# Sequence changes in an antibody Fv against a DUF982 protein

The target is a DUF982 domain-containing protein from Rhizobiaceae.

Target sequence: MRNTSWEKPVHVTFGHLGTEYVKSPFEALALLTDRWPDMRGPEFVRARSACRAALDGRKSPEEARQQFEQAVSEARLYTH

Starting Fv, numbered sequentially along each chain: VH: QVQLQQSGPRLVRPSQTLSLTCAISGDSKNLGFSIWSWIRQSPSRGLEWLGRTDFLSPPTNKYAVSVESRITVNPDTSRNQFTLQLNSVTPEDTALYYCARKLIGFYSDDKRSYWGQGTLVTVSS VL: QSALTQPASVSGSPGQSITISCTGTSSDIGGGSYVHWYQQHPDKAPKVLLYESSKRASGVSSRFSGSKSGNTASLTISGLQAEDQADYHCQSSGQGFTTVFGGGTKLTVL

In silico complex, binder last:
């Protein structure tokens, strides 16, 4: 499987603890699996699916990055 | 179902390199959605995660800070296996070593974690 | 990468309920990372018991339950049975996509 790095990493902030720089669909899947808030909405589901599809070559890495950003926004995992 | 078969020497002398192999059989279609880890267990430290690899191109390895300077984990997609190399071992590295699979991006956890049977490695003169 | 803190041992009689704690920091459990629990019988590899802090793996009795609050996760076993005598390990994710385990708890059924 190919794990193409994103040109622009996605910044994910967990409260005031610091920021993870998510650089690829694979890293995004790991984070969605291990460290996501219990309140999981439609953007979480779409991000997981899009990141899987990017790893399968069915979606572009950029499409997955944009969908992951929507999930980060939904979960409010950003700095103000 | 995935099975993990461990192999490698059980006795290693101090200062040498500990080398273990984890062979993967069963569902090979999900290799790219899996994280493959090495974990060891000793009476003094319990379970200790050592590091991980994946079968991506290129692979994305992560290592525990405590062993980062000595460890290498190598994926081998052509043989459906991955290896552990731990350099410059001491008796403190005596432990029961496990390989493990974690499936990511899927919901069911009974498909997310499989462990090998373990290999007891003794580091002694 | 600090280990998660578990009591070294817990004991109980058949039919009782017991709770095993797993305490981390704001960089792992307190930062929102899920906690997974493993059961390990003697001479066997650990087996997933609970995942995502409270969800039971396939085939796991409803006597096992889990919760997480703040920096602490808890595994509760109700209606203790002799076969519950085992080691129990908690696991979470640390910073930088790392993995951290607890020190383990030996459960003795009296």
């Amino acid at each position: 499987m190919r794990n193409t790095s994103w040109e622009k990493p996605v910044h994910v902030t967990f409260g005031h603890l610091g920021t993870e720089y998510v650089k690829s669909p694979f890293e995004a899947l790991a984070l969605l699996t291990d460290r996501w808030p219990d309140m999981r909405g439609p953007e979480f589901v779409r991000a997981r699916s899009a990141c899987r599809a990017a790893l399968d070559g069915r979606k572009s890495p950029e499409e997955a990055r944009q969908q992951f950003e929507q999930a980060v926004s939904e979960a409010r995992l950003y700095t103000h | 179902q995935v099975q993990l078969q461990q192999s490698g020497p059980r006795l290693v002398r101090p200062s040498q390199t500990l080398s273990l192999t984890c062979a993967i059989s069963g569902d090979s279609k999900n290799l790219g959605f899996s994280i493959w880890s090495w974990i060891r267990q000793s009476p003094s430290r319990g379970l200790e995660w050592l590091g991980r690899t994946d079968f991506l191109s290129p692979p994305t390895n992560k290592y525990a800070v405590s062993v980062e300077s000595r460890i290498t984990v190598n994926p081998d997609t052509s043989r459906n296996q991955f290896t552990l190399q731990l350099n410059s071992v001491t008796p403190e590295d005596t432990a029961l070593y496990y390989c493990a699979r974690k499936l990511i991006g899927f919901y069911s956890d009974d498909k997310r974690s499989y462990w090998g049977q373990g290999t007891l490695v003794t580091v002694s003169s | 990468q600090s280990a998660l803190t578990q009591p070294a041992s817990v004991s109980g009689s058949p039919g009782q309920s017991i709770t095993i704690s797993c305490t981390g920091t704001s960089s792992d459990i307190g930062g929102g990372s899920y906690v997974h629990w493993y059961q390990q019988h003697p001479d066997k590899a650990p087996k997933v018991l609970l995942y995502e802090s409270s969800k039971r793996a396939s085939g796991v009795s409803s006597r096992f339950s889990g919760s997480k609050s703040g920096n602490t996760a808890s595994l509760t076993i109700s209606g203790l049975q002799a076969e519950d005598q085992a080691d129990y390990h908690c696991q979470s994710s640390g910073q930088g996509f790392t993995t951290v385990f607890g020190g383990g708890t030996k459960l003795t059924v009296l």

All structures and all shifts in binding described here are computational predictions, unconfirmed by measurement.

Step 1. VH F55V with VL S93I scores below the starting design, which remains the parent sequence. VH Val55 loses a marginal contact with target Met1. VL Ile93 packs against target Asp34, which the serine only grazed, and VL Tyr34 leaves target Thr33. A hydrocarbon beside a carboxylate may be unfavorable, but the two changes cannot be separated.

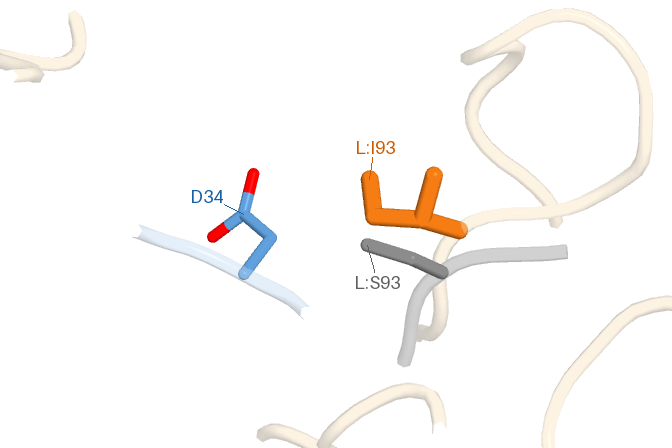
VL S93I near target Asp34, with the old side chain in gray, the new one in orange and the target in blue. Dashes in these pictures mark polar contacts in a single prediction; the discussion ignores those that don't recur across predictions.

Step 2. VH T60N scores above the parent sequence and is carried forward. The threonine only brushes target Asn3 and Phe26, whereas the asparagine hydrogen-bonds to target Glu27. Nearby, VH Lys62 gains a salt bridge to the same glutamate, and the VH Pro58 backbone bonds to target Asn3. The benefit may come from this whole polar network.

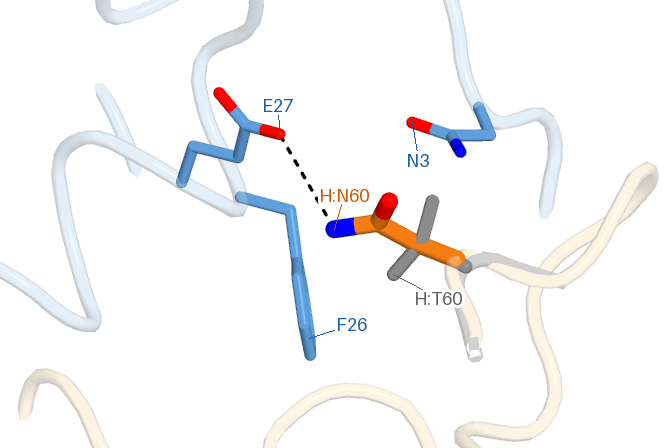
VH T60N with target Asn3, Phe26 and Glu27.

Step 3. Together, VH F106G and Y107D score level with the parent sequence and are not kept. The two aromatic rings lie against target Arg52 and Arg48, respectively, while their replacements hardly reach these arginines. The contacts do not explain why losing this packing has no net cost.

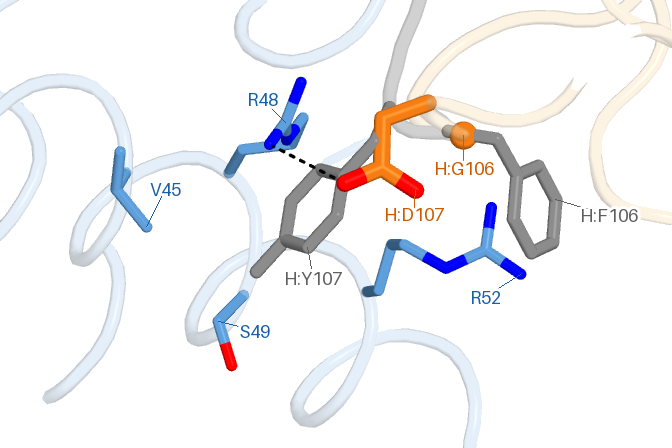
VH F106G and Y107D with target Val45, Arg48, Ser49 and Arg52.

Step 4. With VH K102Q, the design scores far below the parent sequence, so the lysine stays. Its salt bridge to target Asp34 disappears, and the neutral glutamine finds no lasting partner. VH Asn60 and Lys62 also lose their bonds to target Glu27. The charge pair probably helps position the wider interface as well as supplying attraction.

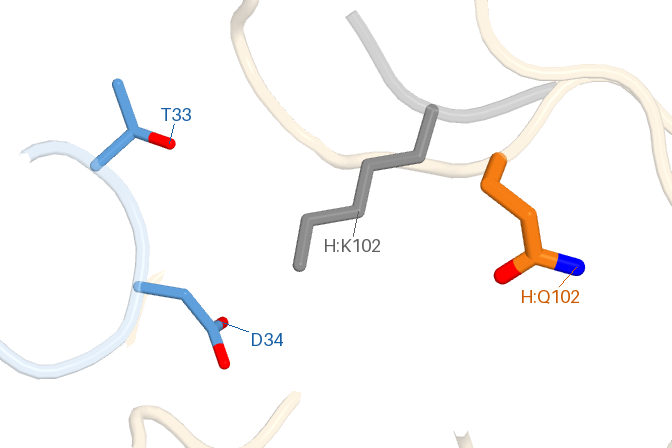
VH K102Q with target Thr33 and Asp34.

Step 5. VH D109G scores about the same as the parent sequence and is set aside. Neither residue makes a stable contact with the target. The hydrogen bond from VH Asn60 to target Glu27 is lost without evident cost, suggesting that this bond alone contributes little.

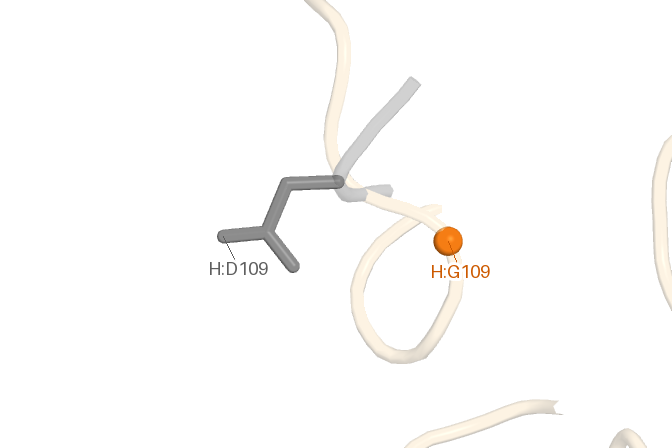
VH D109G, with the old binder overlaid on the new pose and no target residue near enough to draw.

Step 6. The combination of VH Y107D and VL G94A scores above the parent sequence, and both changes are carried forward. VH Asp107 forms a salt bridge with target Arg48, replacing the tyrosine's packing. VL Ala94, like the glycine, only skims target Glu20 and Arg35. The charge pair is a plausible cause, although neither change is tested alone. The same aspartate makes no such bridge in step 3, so it may depend on its neighbor, VH Phe106.

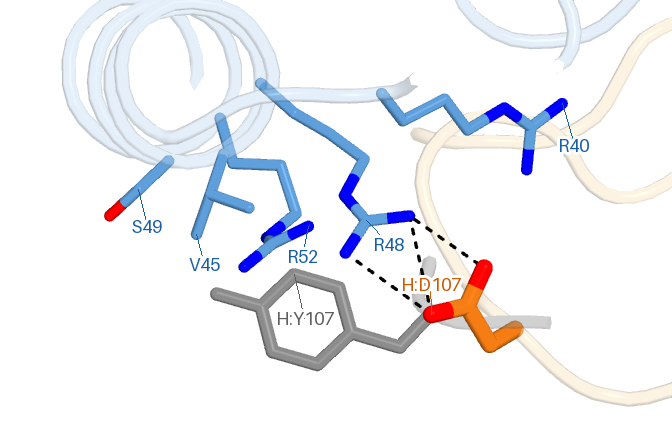
VH Y107D with target Arg40, Val45, Arg48, Ser49 and Arg52.

Step 7. VH N60S scores on a par with the new parent sequence, which keeps its asparagine. The shorter serine gives up both hydrogen bonding and packing with target Glu27, while VH Leu56 gains contact with target Leu55. The VH Pro58 and Lys62 interactions from step 2 persist and may matter more than the direct bond.

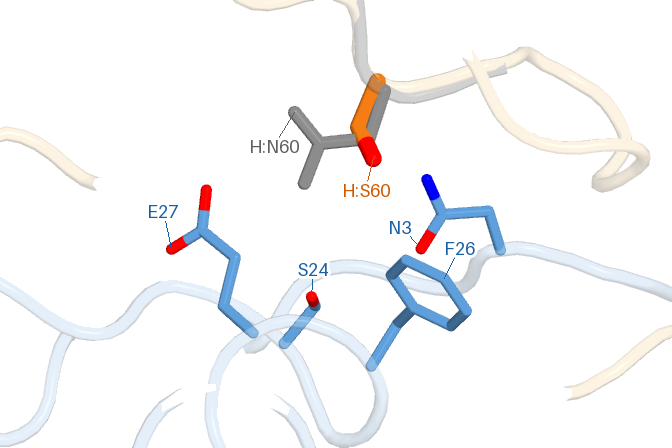
VH N60S with target Asn3, Ser24, Phe26 and Glu27.

Step 8. VH G105L scores far below the parent sequence and is discarded. The glycine backbone hydrogen-bonds to target Thr33 and Arg52, whereas leucine merely rests against that arginine. VH Phe106 shifts to other partners, VH Ile104 leaves target Ala30, and the bridge from VH Asp107 to target Arg48 breaks. The absence of a side chain probably lets this loop sit close to the target helices.

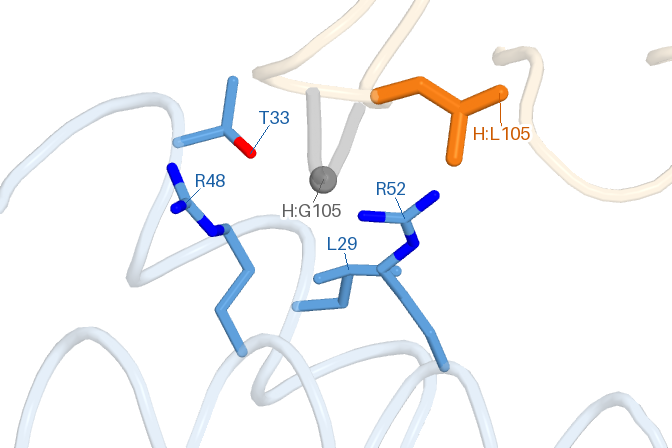
VH G105L with target Leu29, Thr33, Arg48 and Arg52.

Step 9. Pairing VH L56N with VL S93G leaves the score essentially unchanged, and neither is retained. VH Asn56 keeps the leucine's contacts with target Met1 and Asn3 but loses target Phe26, which VH Asn60 now touches. VL Gly93 gives up a hydrogen bond to target Asp34 and packing with target Arg35. These contacts appear dispensable or replaceable.

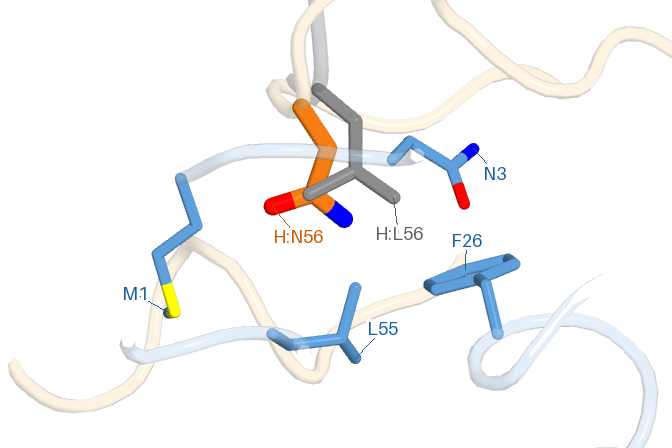
VH L56N with target Met1, Asn3, Phe26 and Leu55.

Step 10. A variant carrying VH L56I and D107F scores far below the parent sequence and is dropped. VH Phe107 packs against target Arg48 but cannot pair with its charge. VH Ile56 keeps the leucine's partners and adds target Arg2, while VH Pro58 loses its backbone bond to target Asn3. Either polar loss could contribute to the decline.

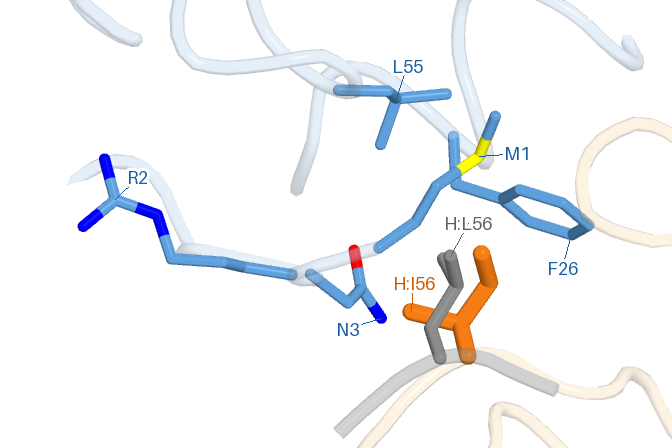
VH L56I with target Met1, Arg2, Asn3, Phe26 and Leu55.

Step 11. VH S57I scores level with the parent sequence and is not adopted. Both residues make backbone-to-backbone hydrogen bonds with target Met1 and Asn3, which likely explains why such different side chains are tolerated. An added contact between VL Phe97 and target Ala30 brings no evident gain.

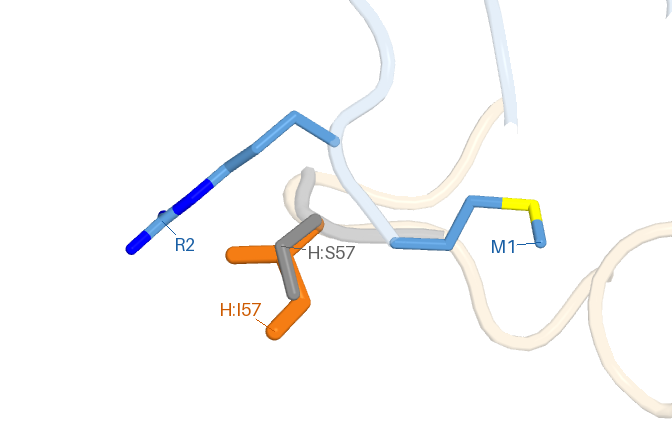
VH S57I with target Met1 and Arg2.

Step 12. With VH D54I and VL S26L, the design scores far below the parent sequence, which is retained. VH Ile54 still contacts target Phe26, but VH Ile35 loses that ring, and VH Ser57 and Pro58 lose their backbone bonds to target Asn3. VL Leu26 only grazes target Leu17, against which the serine packed. The branched isoleucine may distort CDR-H2, although the VL change could also be responsible.

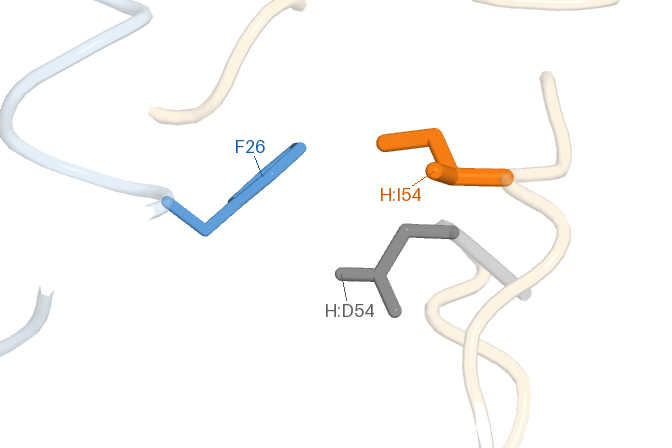
VH D54I with target Phe26.

Step 13. VH D54N plus VL S93G roughly matches the parent sequence and is not carried forward. VH Asn54 lies against target Phe26 as the aspartate does, and VL Gly93 again loses contact with target Asp34 and Arg35. Read alongside step 12, this suggests that shape or polarity matters more than charge at VH position 54.

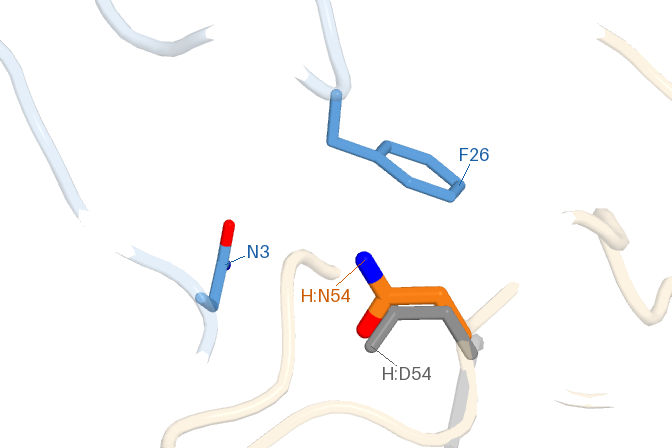
VH D54N with target Asn3 and Phe26.

Step 14. VL S93Y and F97N together score below the parent sequence and are rejected. VL Tyr93 preserves the hydrogen bond to target Asp34, and VL Asn97 adds another while staying against target Leu31. However, target Glu27 loses its packing with VL Phe97 and its bonds to VH Asn60 and Lys62. These losses may outweigh the new bond, though neither change is isolated.

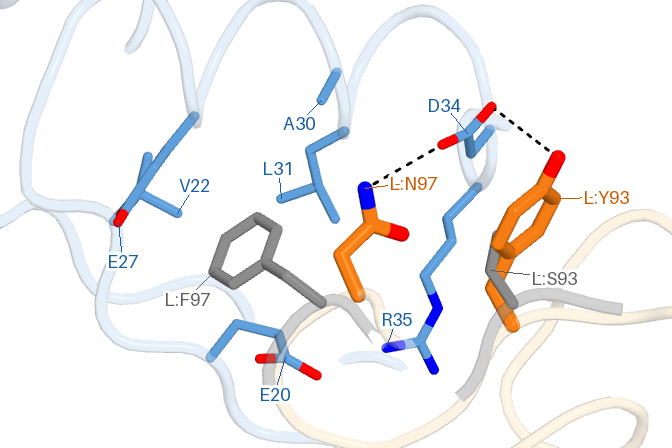
VL S93Y and F97N with target residues including Glu27, Leu31, Asp34 and Arg35.

Step 15. Combining VH F33N with VL E52Y gives a score far below the parent sequence, and neither is kept. VH Phe33 nestles among target Met1, Leu29, Arg52, Leu55 and Asp56, whereas asparagine scarcely reaches the two leucines. VL Tyr52 trades a salt bridge with target Arg40 for packing against target Thr33. Both losses plausibly count, even though VL Lys55 no longer sits near the like charge of target Arg40.

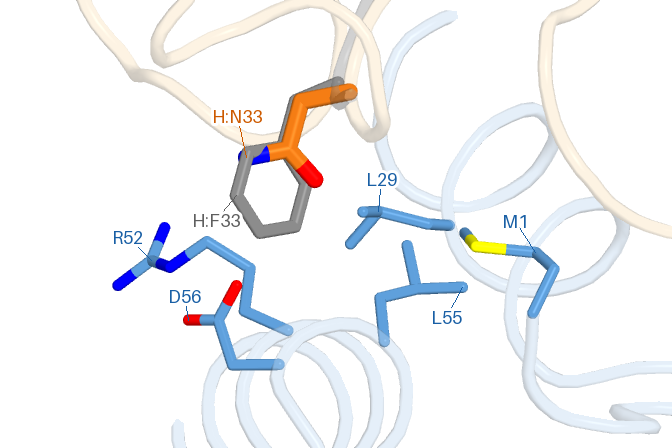
VH F33N with target Met1, Leu29, Arg52, Leu55 and Asp56.

The best design is that of step 6, carrying VH T60N, VH Y107D and VL G94A. It scores far above the starting design, and its interface is predicted with confidence.

Final sequence: VH: QVQLQQSGPRLVRPSQTLSLTCAISGDSKNLGFSIWSWIRQSPSRGLEWLGRTDFLSPPNNKYAVSVESRITVNPDTSRNQFTLQLNSVTPEDTALYYCARKLIGFDSDDKRSYWGQGTLVTVSS VL: QSALTQPASVSGSPGQSITISCTGTSSDIGGGSYVHWYQQHPDKAPKVLLYESSKRASGVSSRFSGSKSGNTASLTISGLQAEDQADYHCQSSAQGFTTVFGGGTKLTVL

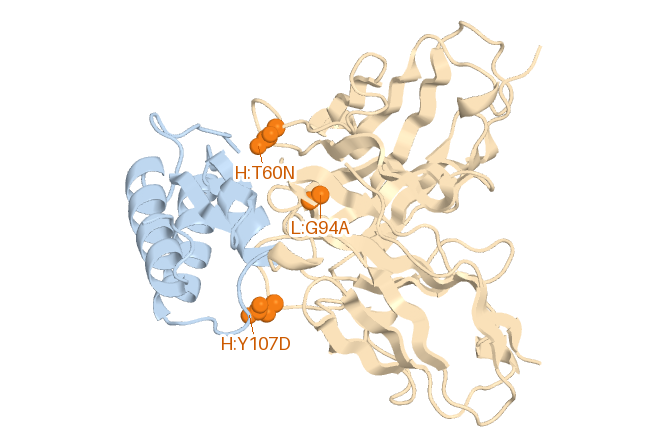
The final complex, with the target in pale blue, the binder in pale orange and side chains that differ from the start as orange spheres.

The predictions favor a binder that pairs with this target's charges. The clearest case is VH Lys102 opposite target Asp34. The best design also sets VH Asp107 against target Arg48, VL Glu52 against target Arg40, and VH Lys62 against target Glu27, with asparagine or serine serving similarly at VH position 60. Glycine is favored at VH position 105, where the backbone bonds to target Thr33 and Arg52.

The modelled packing rests on large nonpolar side chains: VH Phe33 near target Leu29 and Leu55, VH Ile35 and Ile104 on target Phe26, and VL Phe97 on target Glu27 and Leu31. The evidence here is less direct, since the phenylalanines are replaced only in paired changes and the isoleucines are never varied.

The predictions disfavor removing the charge at VH position 102 or adding bulk at VH position 105. Paired changes also caution against shrinking those phenylalanines or placing hydrophobic residues at VH positions 54 and 107. VH positions 57 and 109 tolerate the replacements tried, with no gain in predicted binding.